# A nanobody against a LAGLIDADG homing endonuclease domain

## The target and its site

The target was a LAGLIDADG domain-containing protein from Agaricomycetes, of the homing endonuclease family, whose members cut DNA at long, specific sites. The binder was a nanobody. Every structure and every effect described here was computed by a structure prediction model, not measured at the bench. Residues are numbered sequentially along each chain, not by an antibody scheme.

Target sequence: MNKALKEMLVGVILGDAHIKKTGLNKAFISFEQSIKKLDYLNHLLTITKNEGLSLMNDKLREYTRTDLRNSSISQSGYFRTHSIEQLKPIADLFLDYSGKKVIPLNIAEHLTPRSLAFWIMDDGQHVKNGGLTLCTTPP

Starting nanobody: DVQLVESGGGVVQPGGSLRLSCVASGYTSNILAYGWYRQAPGKEREKVAHIFNGGYIIYADSAKGRFTISRDESKNTVYLQMNSLRPEDTAAYYCRAMDLYRRETYWGQGTLVTVSS

Predicted complex (target, then binder):
């Protein structure tokens, strides 16, 4: 797994991306965002495709969810990878034996300025993402 | 369990400067990042700048080159130095604190910045 892809995946898995182990040696990642954030989700799709992950779908899918408890309706965009062996190491980093997301003991080794930028962009709060510029030192 | 109090807003002329302060109190040991956000009337709230433990900084393009985020850890205070202010910078500015998985996020009450044309 190349550095650029790993940096993105670390940021989004700490955020809202869903990663799941499958079988003995495979995992997949799914990405979901509100329909208001489709530009960001397309950005993730483009990176994932360009970095060579095998995708279940090469275009975003849209779907509608109804929360029966409060009758709210939401629309989301979605894409996912195939279940592939390449994702097993990162799934092992972020999932415990039961498949629950945990904070890795060695998380500091995986946090880079680029991963933190994705962590901020992936924020599920209703805020505008706009363009972001990384600066690693105060002026 | 974390409280954030912003100050430093006011009315300034175009081209002017303001420094916003955000004082954090309470249990802050789990906070990974502080950020400034703004919301103009009738618009969505938007990201302005973020500062992380370890000193990494991320700016929105609208803030790049004019605004500087900084932190004084001894005072638990995050600053936003805003220079070369423009009428489009008129907004309520909010401080935010975030933990790693964003399980806990905290917002200040906001401070108003008005740049009169």
């Amino acid at each position: 797994m190349n550095k650029a892809l790993k940096e993105m995946l670390v940021g989004v898995i700490l955020g809202d991306a869903h990663i799941k182990k499958t079988g003995l040696n495979k995992a997949f990642i799914s990405f979901e965002q509100s329909i208001k954030k489709l530009d960001y989700l397309n950005h993730l799709l483009t990176i994932t495709k360009n970095e060579g992950l095998s995708l279940m779908n090469d275009k975003l899918r849209e779907y509608t969810r109804t929360d029966l408890r409060n009758s709210s309706i939401s629309q989301s965009g979605y894409f996912r990878t195939h279940s592939i062996e390449q994702l097993k190491p990162i799934a092992d980093l972020f999932l415990d034996y039961s498949g629950k997301k945990v904070i890795p003991l060695n998380i500091a080794e995986h946090l880079t300025p680029r991963s933190l930028a994705f962590w901020i962009m992936d924020d599920g709060q209703h805020v505008k993402n706009g363009g972001l510029t990384l600066c690693t030192t105060p002026p | 369990d974390v409280q954030l109090v912003e100050s430093g807003g006011g009315v300034v002329q175009p081209g002017g400067s303001l420094r916003l302060s955000c004082v954090a109190s309470g249990y802050t040991s789990n906070i990974l990042a502080y950020g400034w956000y703004r919301q103009a009337p009738g618009k969505e709230r938007e990201k302005v700048a973020h500062i992380f433990n370890g000193g990494y900084i991320i700016y929105a393009d609208s803030a790049k080159g004019r605004f500087t985020i900084s932190r004084d850890e001894s005072k638990n205070t995050v600053y936003l130095q805003m220079n070369s202010l423009r009428p489009e910078d008129t907004a309520a500015y909010y401080c935010r604190a975030m933990d790693l998985y964003r399980r806990e996020t905290y917002w200040g009450q906001g401070t108003l910045v008005t740049v009169s044309s």

The target's site joined a greasy helix face, including Leu116, Ala117, Trp119 and Ile120, to a strand running from Leu132 to Cys135. Loops around Ile103 and the acidic Asp123 completed it. In the starting model, the binder's CDR2 lay along the strand and helix, while CDR3 reached toward the loops and Asp123.

## CDR2 on the strand, CDR3 on the loops

The first step combined two substitutions, Ile58 to Lys in CDR2 and Arg102 to Lys in CDR3. The predicted effect was strongly negative, and the starting design stayed the best so far. Ile58 had rested on the target's Leu116, Ala117, Leu132 and Leu134, and Arg102 had formed salt bridges with Asp16, Asp122 and Asp123. The new pose was too uncertain to read, but a charged lysine probably suited the greasy patch under position 58 poorly.

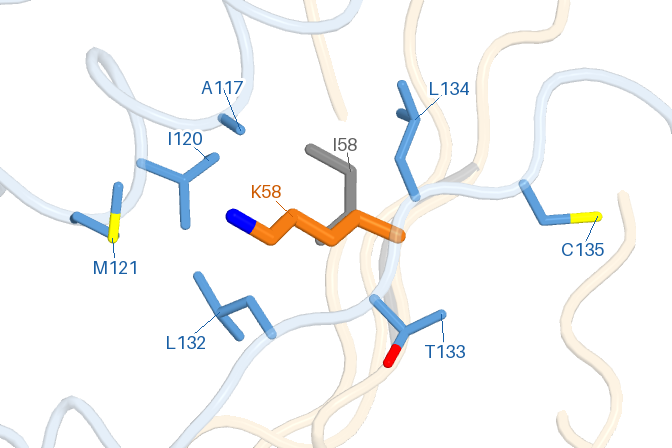
Ile58 to Lys laid onto the earlier design's pose, near the target's Ala117, Ile120, Leu132 and Leu134; old side chain gray, new one orange, target residues blue. In every panel, a dashed line is a polar contact in that particular model; the discussion ignores those that don't recur across predictions.

The next step paired Leu32 to Thr in CDR1 with Tyr101 to Asp in CDR3. Predicted affinity was much lower, so neither was kept. Leu32 had covered the target's Trp119; Tyr101 had touched Leu14, Val102 and Ile103, with a side-chain hydrogen bond to the backbone of Val102. The model could not place the variant reliably. Both changes swapped greasy or aromatic surface for something more polar, a likely handicap here.

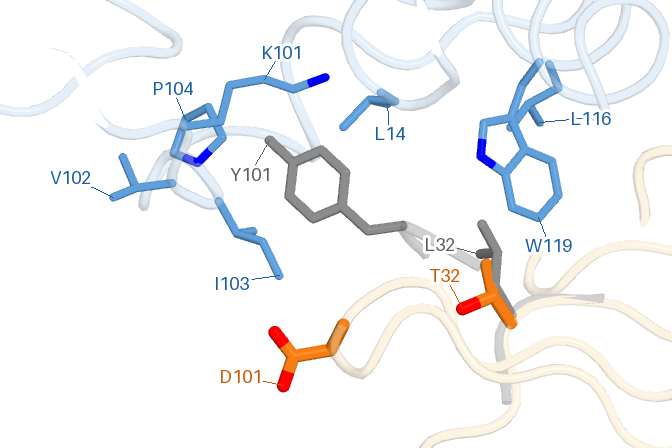
Tyr101 to Asp and Leu32 to Thr laid onto the earlier design's pose, near the target's Leu14, Val102, Ile103 and Trp119.

Then came Ile58 to Leu with Leu100 to Pro. This pair outperformed its parent in silico and became the best design so far. Leu58 met the target's Ala117, Ile120 and Leu134. Pro100 rested on Trp119, giving up Leu100's contacts with Leu14 and Ile103 and its backbone hydrogen bond to Trp119. Leucine kept position 58 greasy, which may have helped, but the two effects cannot be separated.

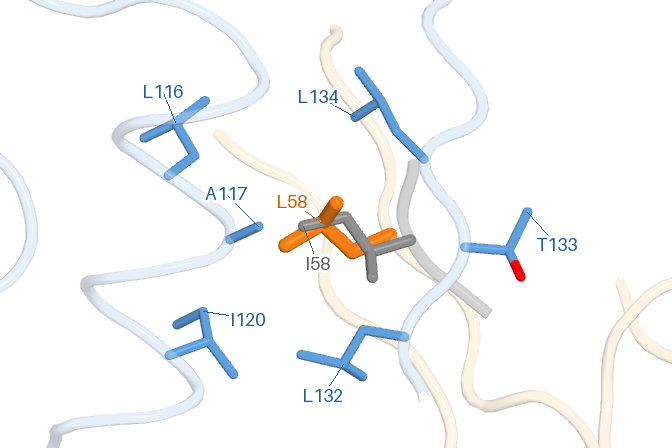
Ile58 to Leu, with the target's Leu116, Ala117, Ile120 and Leu134.

## Around Asp123

A single substitution followed, Thr105 to Arg, near the end of CDR3. The modelled interaction was essentially unchanged, and the substitution was not carried forward. Thr105 had only grazed the target's Gln125. Arg105 formed a salt bridge with Asp123 and a side-chain hydrogen bond to the backbone of Leu14, yet the contacts do not show why this brought no gain.

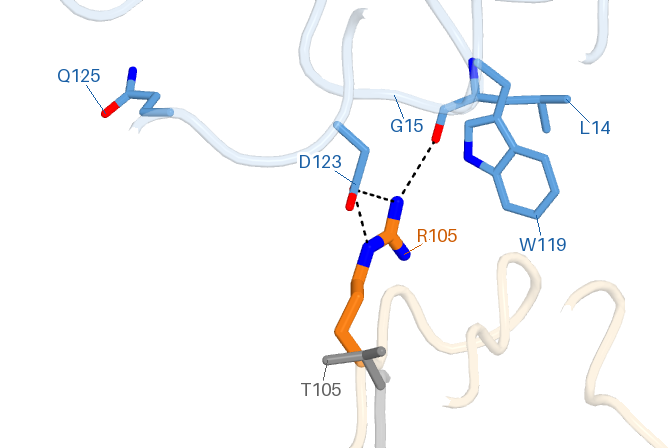
Thr105 to Arg, with the target's Leu14, Asp123 and Gln125.

Three substitutions came next: Leu58 to Thr, Pro100 to Val and Arg103 to Ile. Together they were predicted to diminish binding severely, and were dropped. Leu58 had sat on the target's Ala117, Ile120 and Leu134, Pro100 on Trp119, and Arg103 against Lys101. No dependable pose emerged. Threonine is smaller and more polar than leucine, so it probably filled the greasy patch less well.

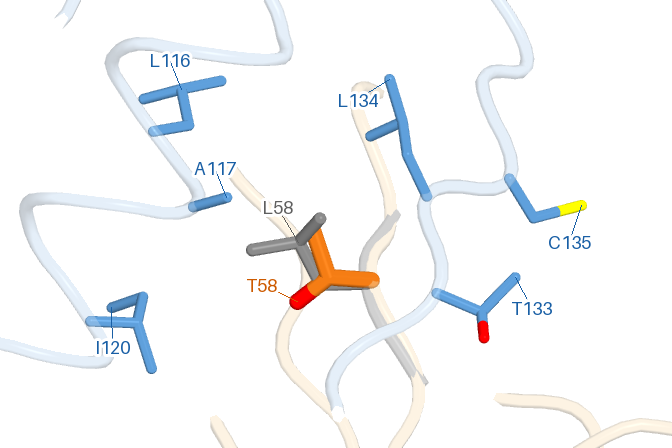
Leu58 to Thr laid onto the earlier design's pose, near the target's Ala117, Ile120 and Leu134.

In the following step, Leu58 went to Ile and Arg96 to Gln. Predicted affinity was lower, and the parent stayed in place. Ile58 kept the target's Ala117 but exchanged Ile120 and Leu134 for Leu132. Gln96 lost the salt bridge with Asp123 and held no lasting contact. Glutamine carries no charge to pair with that aspartate, a plausible part of the loss.

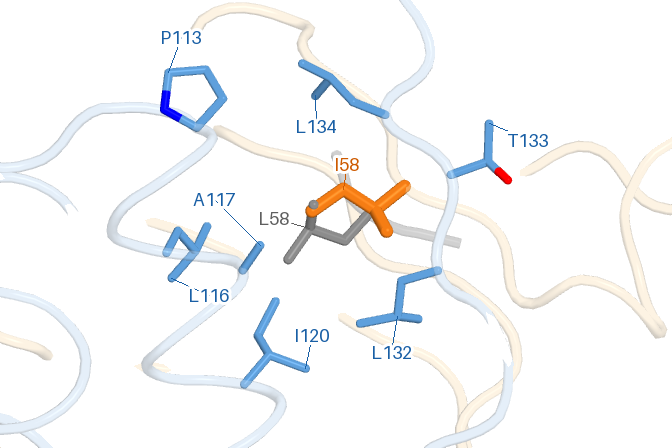
Leu58 to Ile, with the target's Ala117, Ile120, Leu132 and Leu134.

## The outer edge of CDR2

Three CDR2 substitutions were then made at once: Tyr56 to Ala, Ile57 to Thr and Tyr59 to Arg. The predicted effect was positive, and all three entered the best design so far. Ala56 retained only the target's Pro113, where Tyr56 had also touched Leu116 and Thr136. Thr57 and Arg59 kept their backbone hydrogen bonds with Cys135 and Thr133. Contacts were mostly trimmed, so they do not explain the gain.

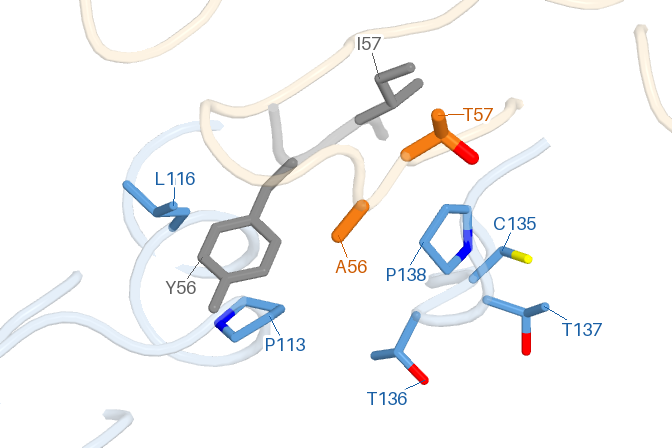
Tyr56 to Ala and Ile57 to Thr, with the target's Pro113, Leu116, Cys135 and Thr136.

Ala33 to Tyr in CDR1 and Thr57 to Tyr in CDR2 were tested next. The modelled interaction became far weaker, and the parent was retained. Ala33 had made only slight contact with the target's Ile120, while Thr57 had joined Cys135 through backbone hydrogen bonding. The variant's pose could not be trusted. Two bulky rings may simply have been hard to accommodate.

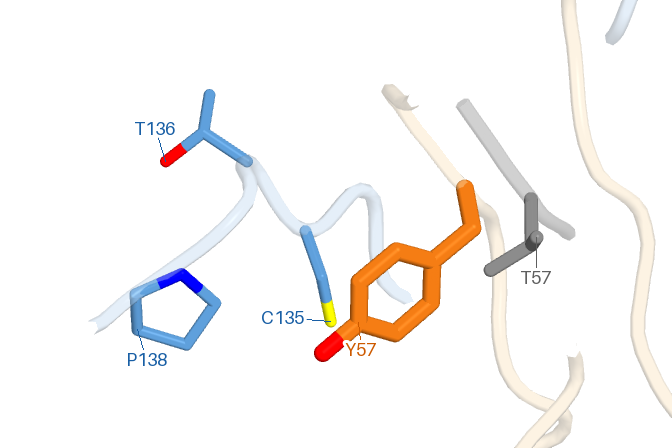
Thr57 to Tyr, with the target's Cys135, Thr136 and Pro138.

## The end of CDR3

Thr105 to Arg returned, now on the revised CDR2. This time it was predicted to boost binding, and it joined the best design so far. Thr105 had no stable contact in this background; Arg105 made a salt bridge with the target's Asp123. Opposite charges offer a reasonable explanation, though the same salt bridge had appeared in the earlier, neutral test. The contacts do not settle why the background mattered.

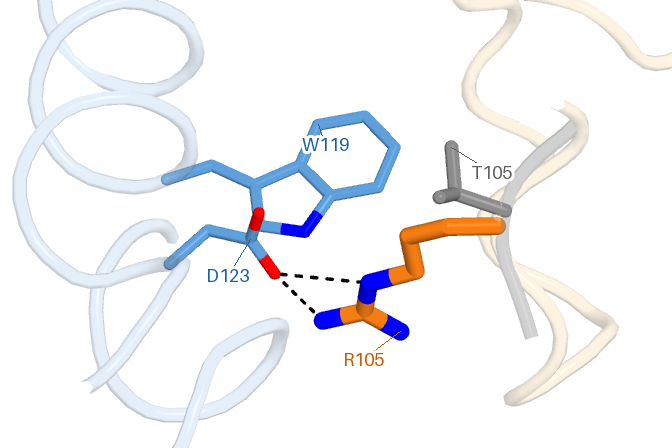
Thr105 to Arg, with the target's Trp119 and Asp123.

## CDR1 and the tip of CDR3

The next step changed Leu32 to Ala, Ala33 to Leu and Arg59 to Lys. The combination underperformed in silico and was set aside. Leu32 had covered the target's Leu116 and Trp119, whereas Ala32 just brushed Leu116. Leu33 gained Leu116 and Ile120, and Lys59 kept the backbone bond with Thr133. Alanine's smaller greasy surface may have contributed to the loss.

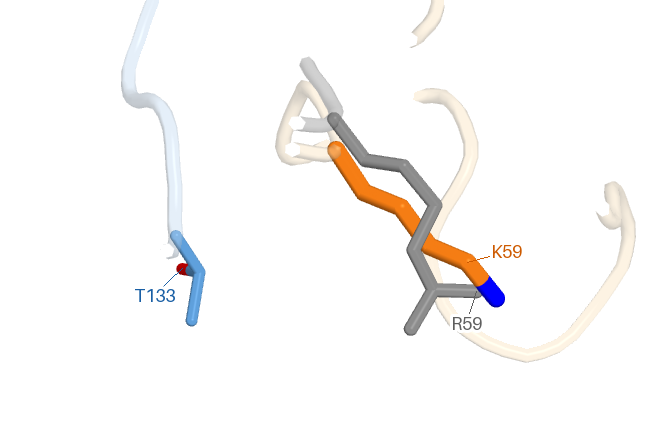
Arg59 to Lys, with the target's Thr133.

Asn30 to Gly and Pro100 to Ile were then combined. Predicted affinity was lower, and neither substitution was carried on. Position 30 had no steady target contact before or after. Pro100 had touched the target's Ile107 and Trp119; Ile100 kept Trp119 and reached Leu14 and Leu111. With that greasy contact maintained, the local picture does not account for the drop.

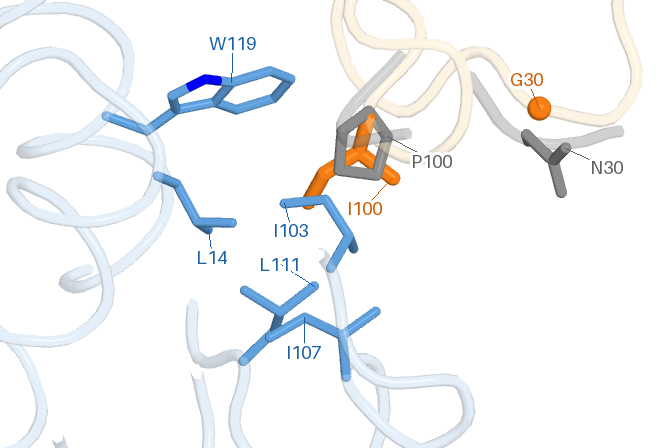
Pro100 to Ile and Asn30 to Gly, with the target's Leu14, Ile107, Leu111 and Trp119.

Arg96 to Lys and Tyr101 to Leu formed the next pair. The predicted effect was negative, so the parent remained. Lys96 preserved the salt bridge with the target's Asp123. Tyr101 had rested on Ile103, Leu105 and Ile107 and hydrogen-bonded through its side chain to the backbones of Pro104 and Leu105; Leu101 made only faint contact with Ile103. Leucine's side chain cannot form hydrogen bonds, one possible reason for the decline.

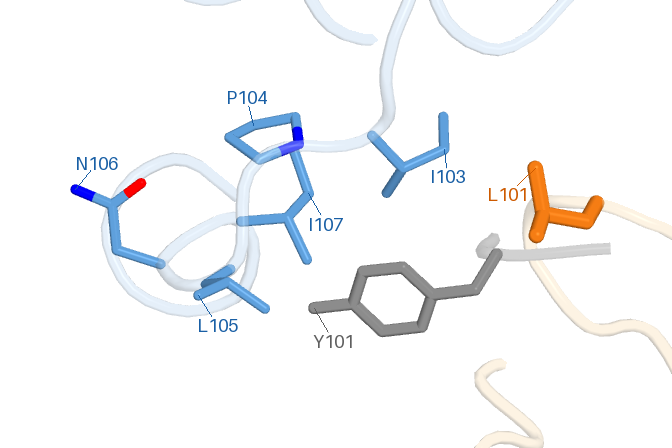
Tyr101 to Leu, with the target's Ile103, Pro104, Leu105 and Ile107.

Ala33 to Gly, Ala56 to Val and Tyr101 to Lys followed. Together they were predicted to weaken binding greatly, and none was kept. Gly33 lost its slight touch on the target, and Val56 exchanged Thr136 for Leu116 while keeping Pro113. Lys101 held on to Ile103 but lost the other contacts of Tyr101. Losing the aromatic ring may have hurt, though three changes were entangled.

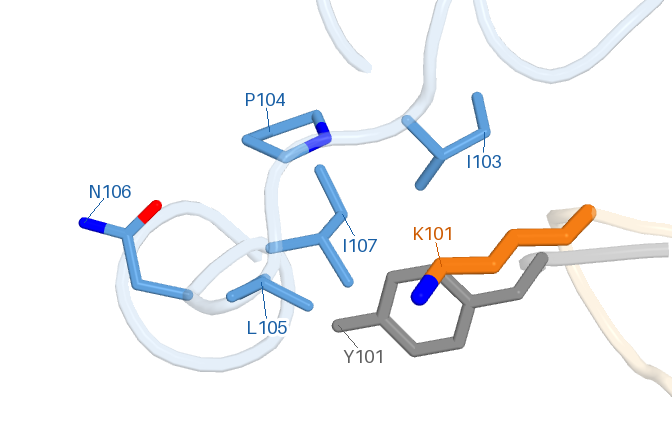
Tyr101 to Lys, with the target's Ile103, Pro104, Leu105 and Ile107.

## Arg96 and Phe52

Arg96 to Lys was next tried alone. Predicted binding was about level with the parent, which was retained. Lys96 again formed a salt bridge with the target's Asp123. Both side chains are positively charged, which fits the near-equal result.

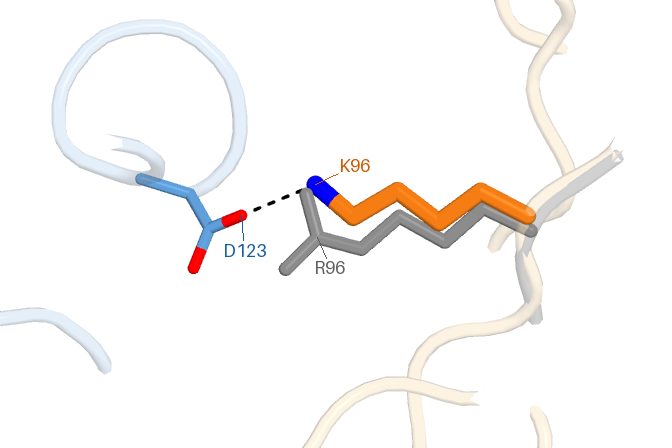
Arg96 to Lys, with the target's Asp123.

The next three substitutions were Phe52 to Trp, Asp99 to Ser and Arg103 to Pro. The set fared far worse in the predictions and was rejected. Phe52 had covered the target's Pro113, Leu116, Ala117 and Ile120; Trp52 kept Leu116 and Ala117, and added Leu134. Positions 99 and 103 made only marginal contact throughout. Tryptophan's greater bulk may have fitted less well, but no single change can be blamed.

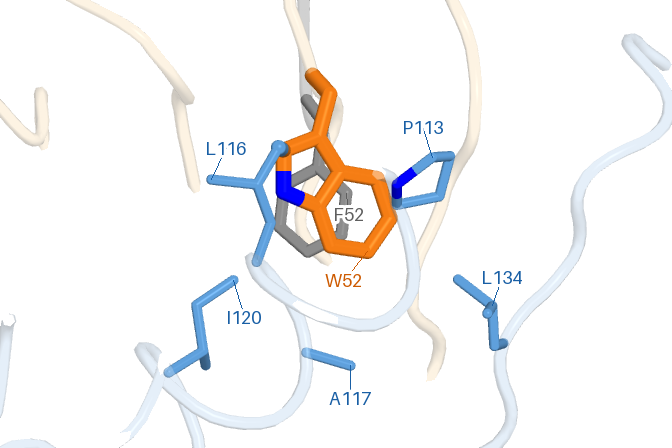
Phe52 to Trp, with the target's Pro113, Leu116, Ala117, Ile120 and Leu134.

## Tyr101 and the CDR2 strand

Tyr101 to Leu was then made by itself. It was predicted to diminish binding, and Tyr101 stayed. Leu101 kept the target's Ile103 but lost Leu105, Ile107 and the side-chain hydrogen bonds to the backbones of Pro104 and Leu105. Here the loss belonged to this one substitution, and the missing polar group is a likely cause.

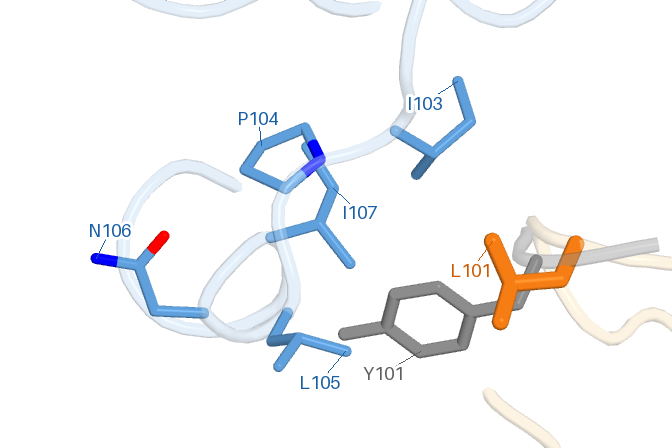
Tyr101 to Leu, with the target's Ile103, Pro104, Leu105 and Ile107.

Thr57 to Val, Leu58 to Phe and Tyr101 to Pro came together. Predicted affinity fell sharply, leaving the parent as the best design so far. Val57 kept the backbone bond with the target's Cys135. Phe58 touched only Leu134, and Pro101 only Ile103. Phenylalanine is greasy but bulkier than leucine, so size may have mattered at position 58.

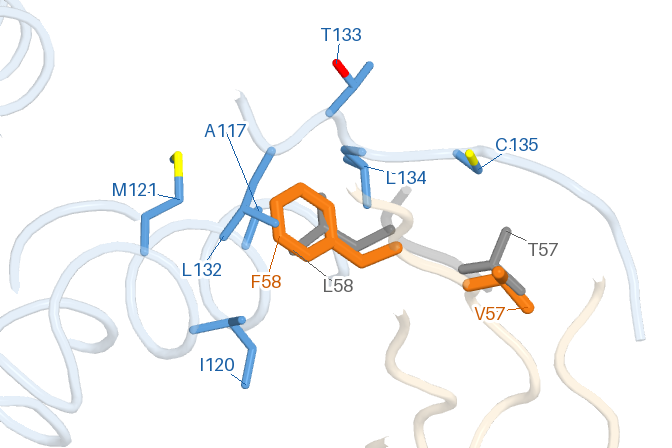
Leu58 to Phe and Thr57 to Val, with the target's Ala117, Ile120, Leu134 and Cys135.

## The final design

The overall best was the design reached with Arg105. It differed from the start by Tyr56 to Ala, Ile57 to Thr, Ile58 to Leu, Tyr59 to Arg, Leu100 to Pro and Thr105 to Arg, and its predicted affinity was far higher.

Final nanobody: DVQLVESGGGVVQPGGSLRLSCVASGYTSNILAYGWYRQAPGKEREKVAHIFNGGATLRADSAKGRFTISRDESKNTVYLQMNSLRPEDTAAYYCRAMDPYRRERYWGQGTLVTVSS

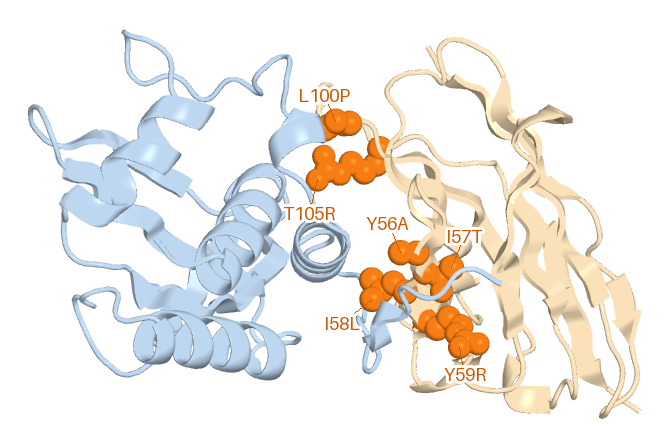
The whole final complex, target pale blue and binder pale orange, with side chains that differ from the start as orange spheres.

## What this target wants from a binder

The predictions favored a greasy, medium-sized side chain at binder position 58, over the target's Ala117, Ile120 and Leu134. Leucine did best; lysine, threonine, isoleucine and phenylalanine all appeared in weaker sets, though never alone. Leu32 and Phe52 likewise covered the greasy helix face, and sets that replaced them lost ground.

Tyr101 had the clearest case for staying. Leucine alone weakened the prediction, and sets with aspartate, lysine or proline fared badly too. An aromatic side chain that can also hydrogen-bond suited the loop from Ile103 to Ile107.

Near the target's Asp123, the predictions favored positive charge. Arginine and lysine were nearly interchangeable at position 96, while Arg105 helped only after CDR2 had changed. Along the strand, Ala56, Thr57 and Arg59 worked as a group, with the backbone bonds at 57 and 59 preserved; their separate shares remained unknown. Pro100 likewise arrived with Leu58, and sets replacing it with valine or isoleucine scored lower.

The predictions advised against putting charge or extra bulk over the greasy patch, removing the tyrosine at 101, or leaving Asp123 without a positive partner. Whether the final design truly binds remained untested.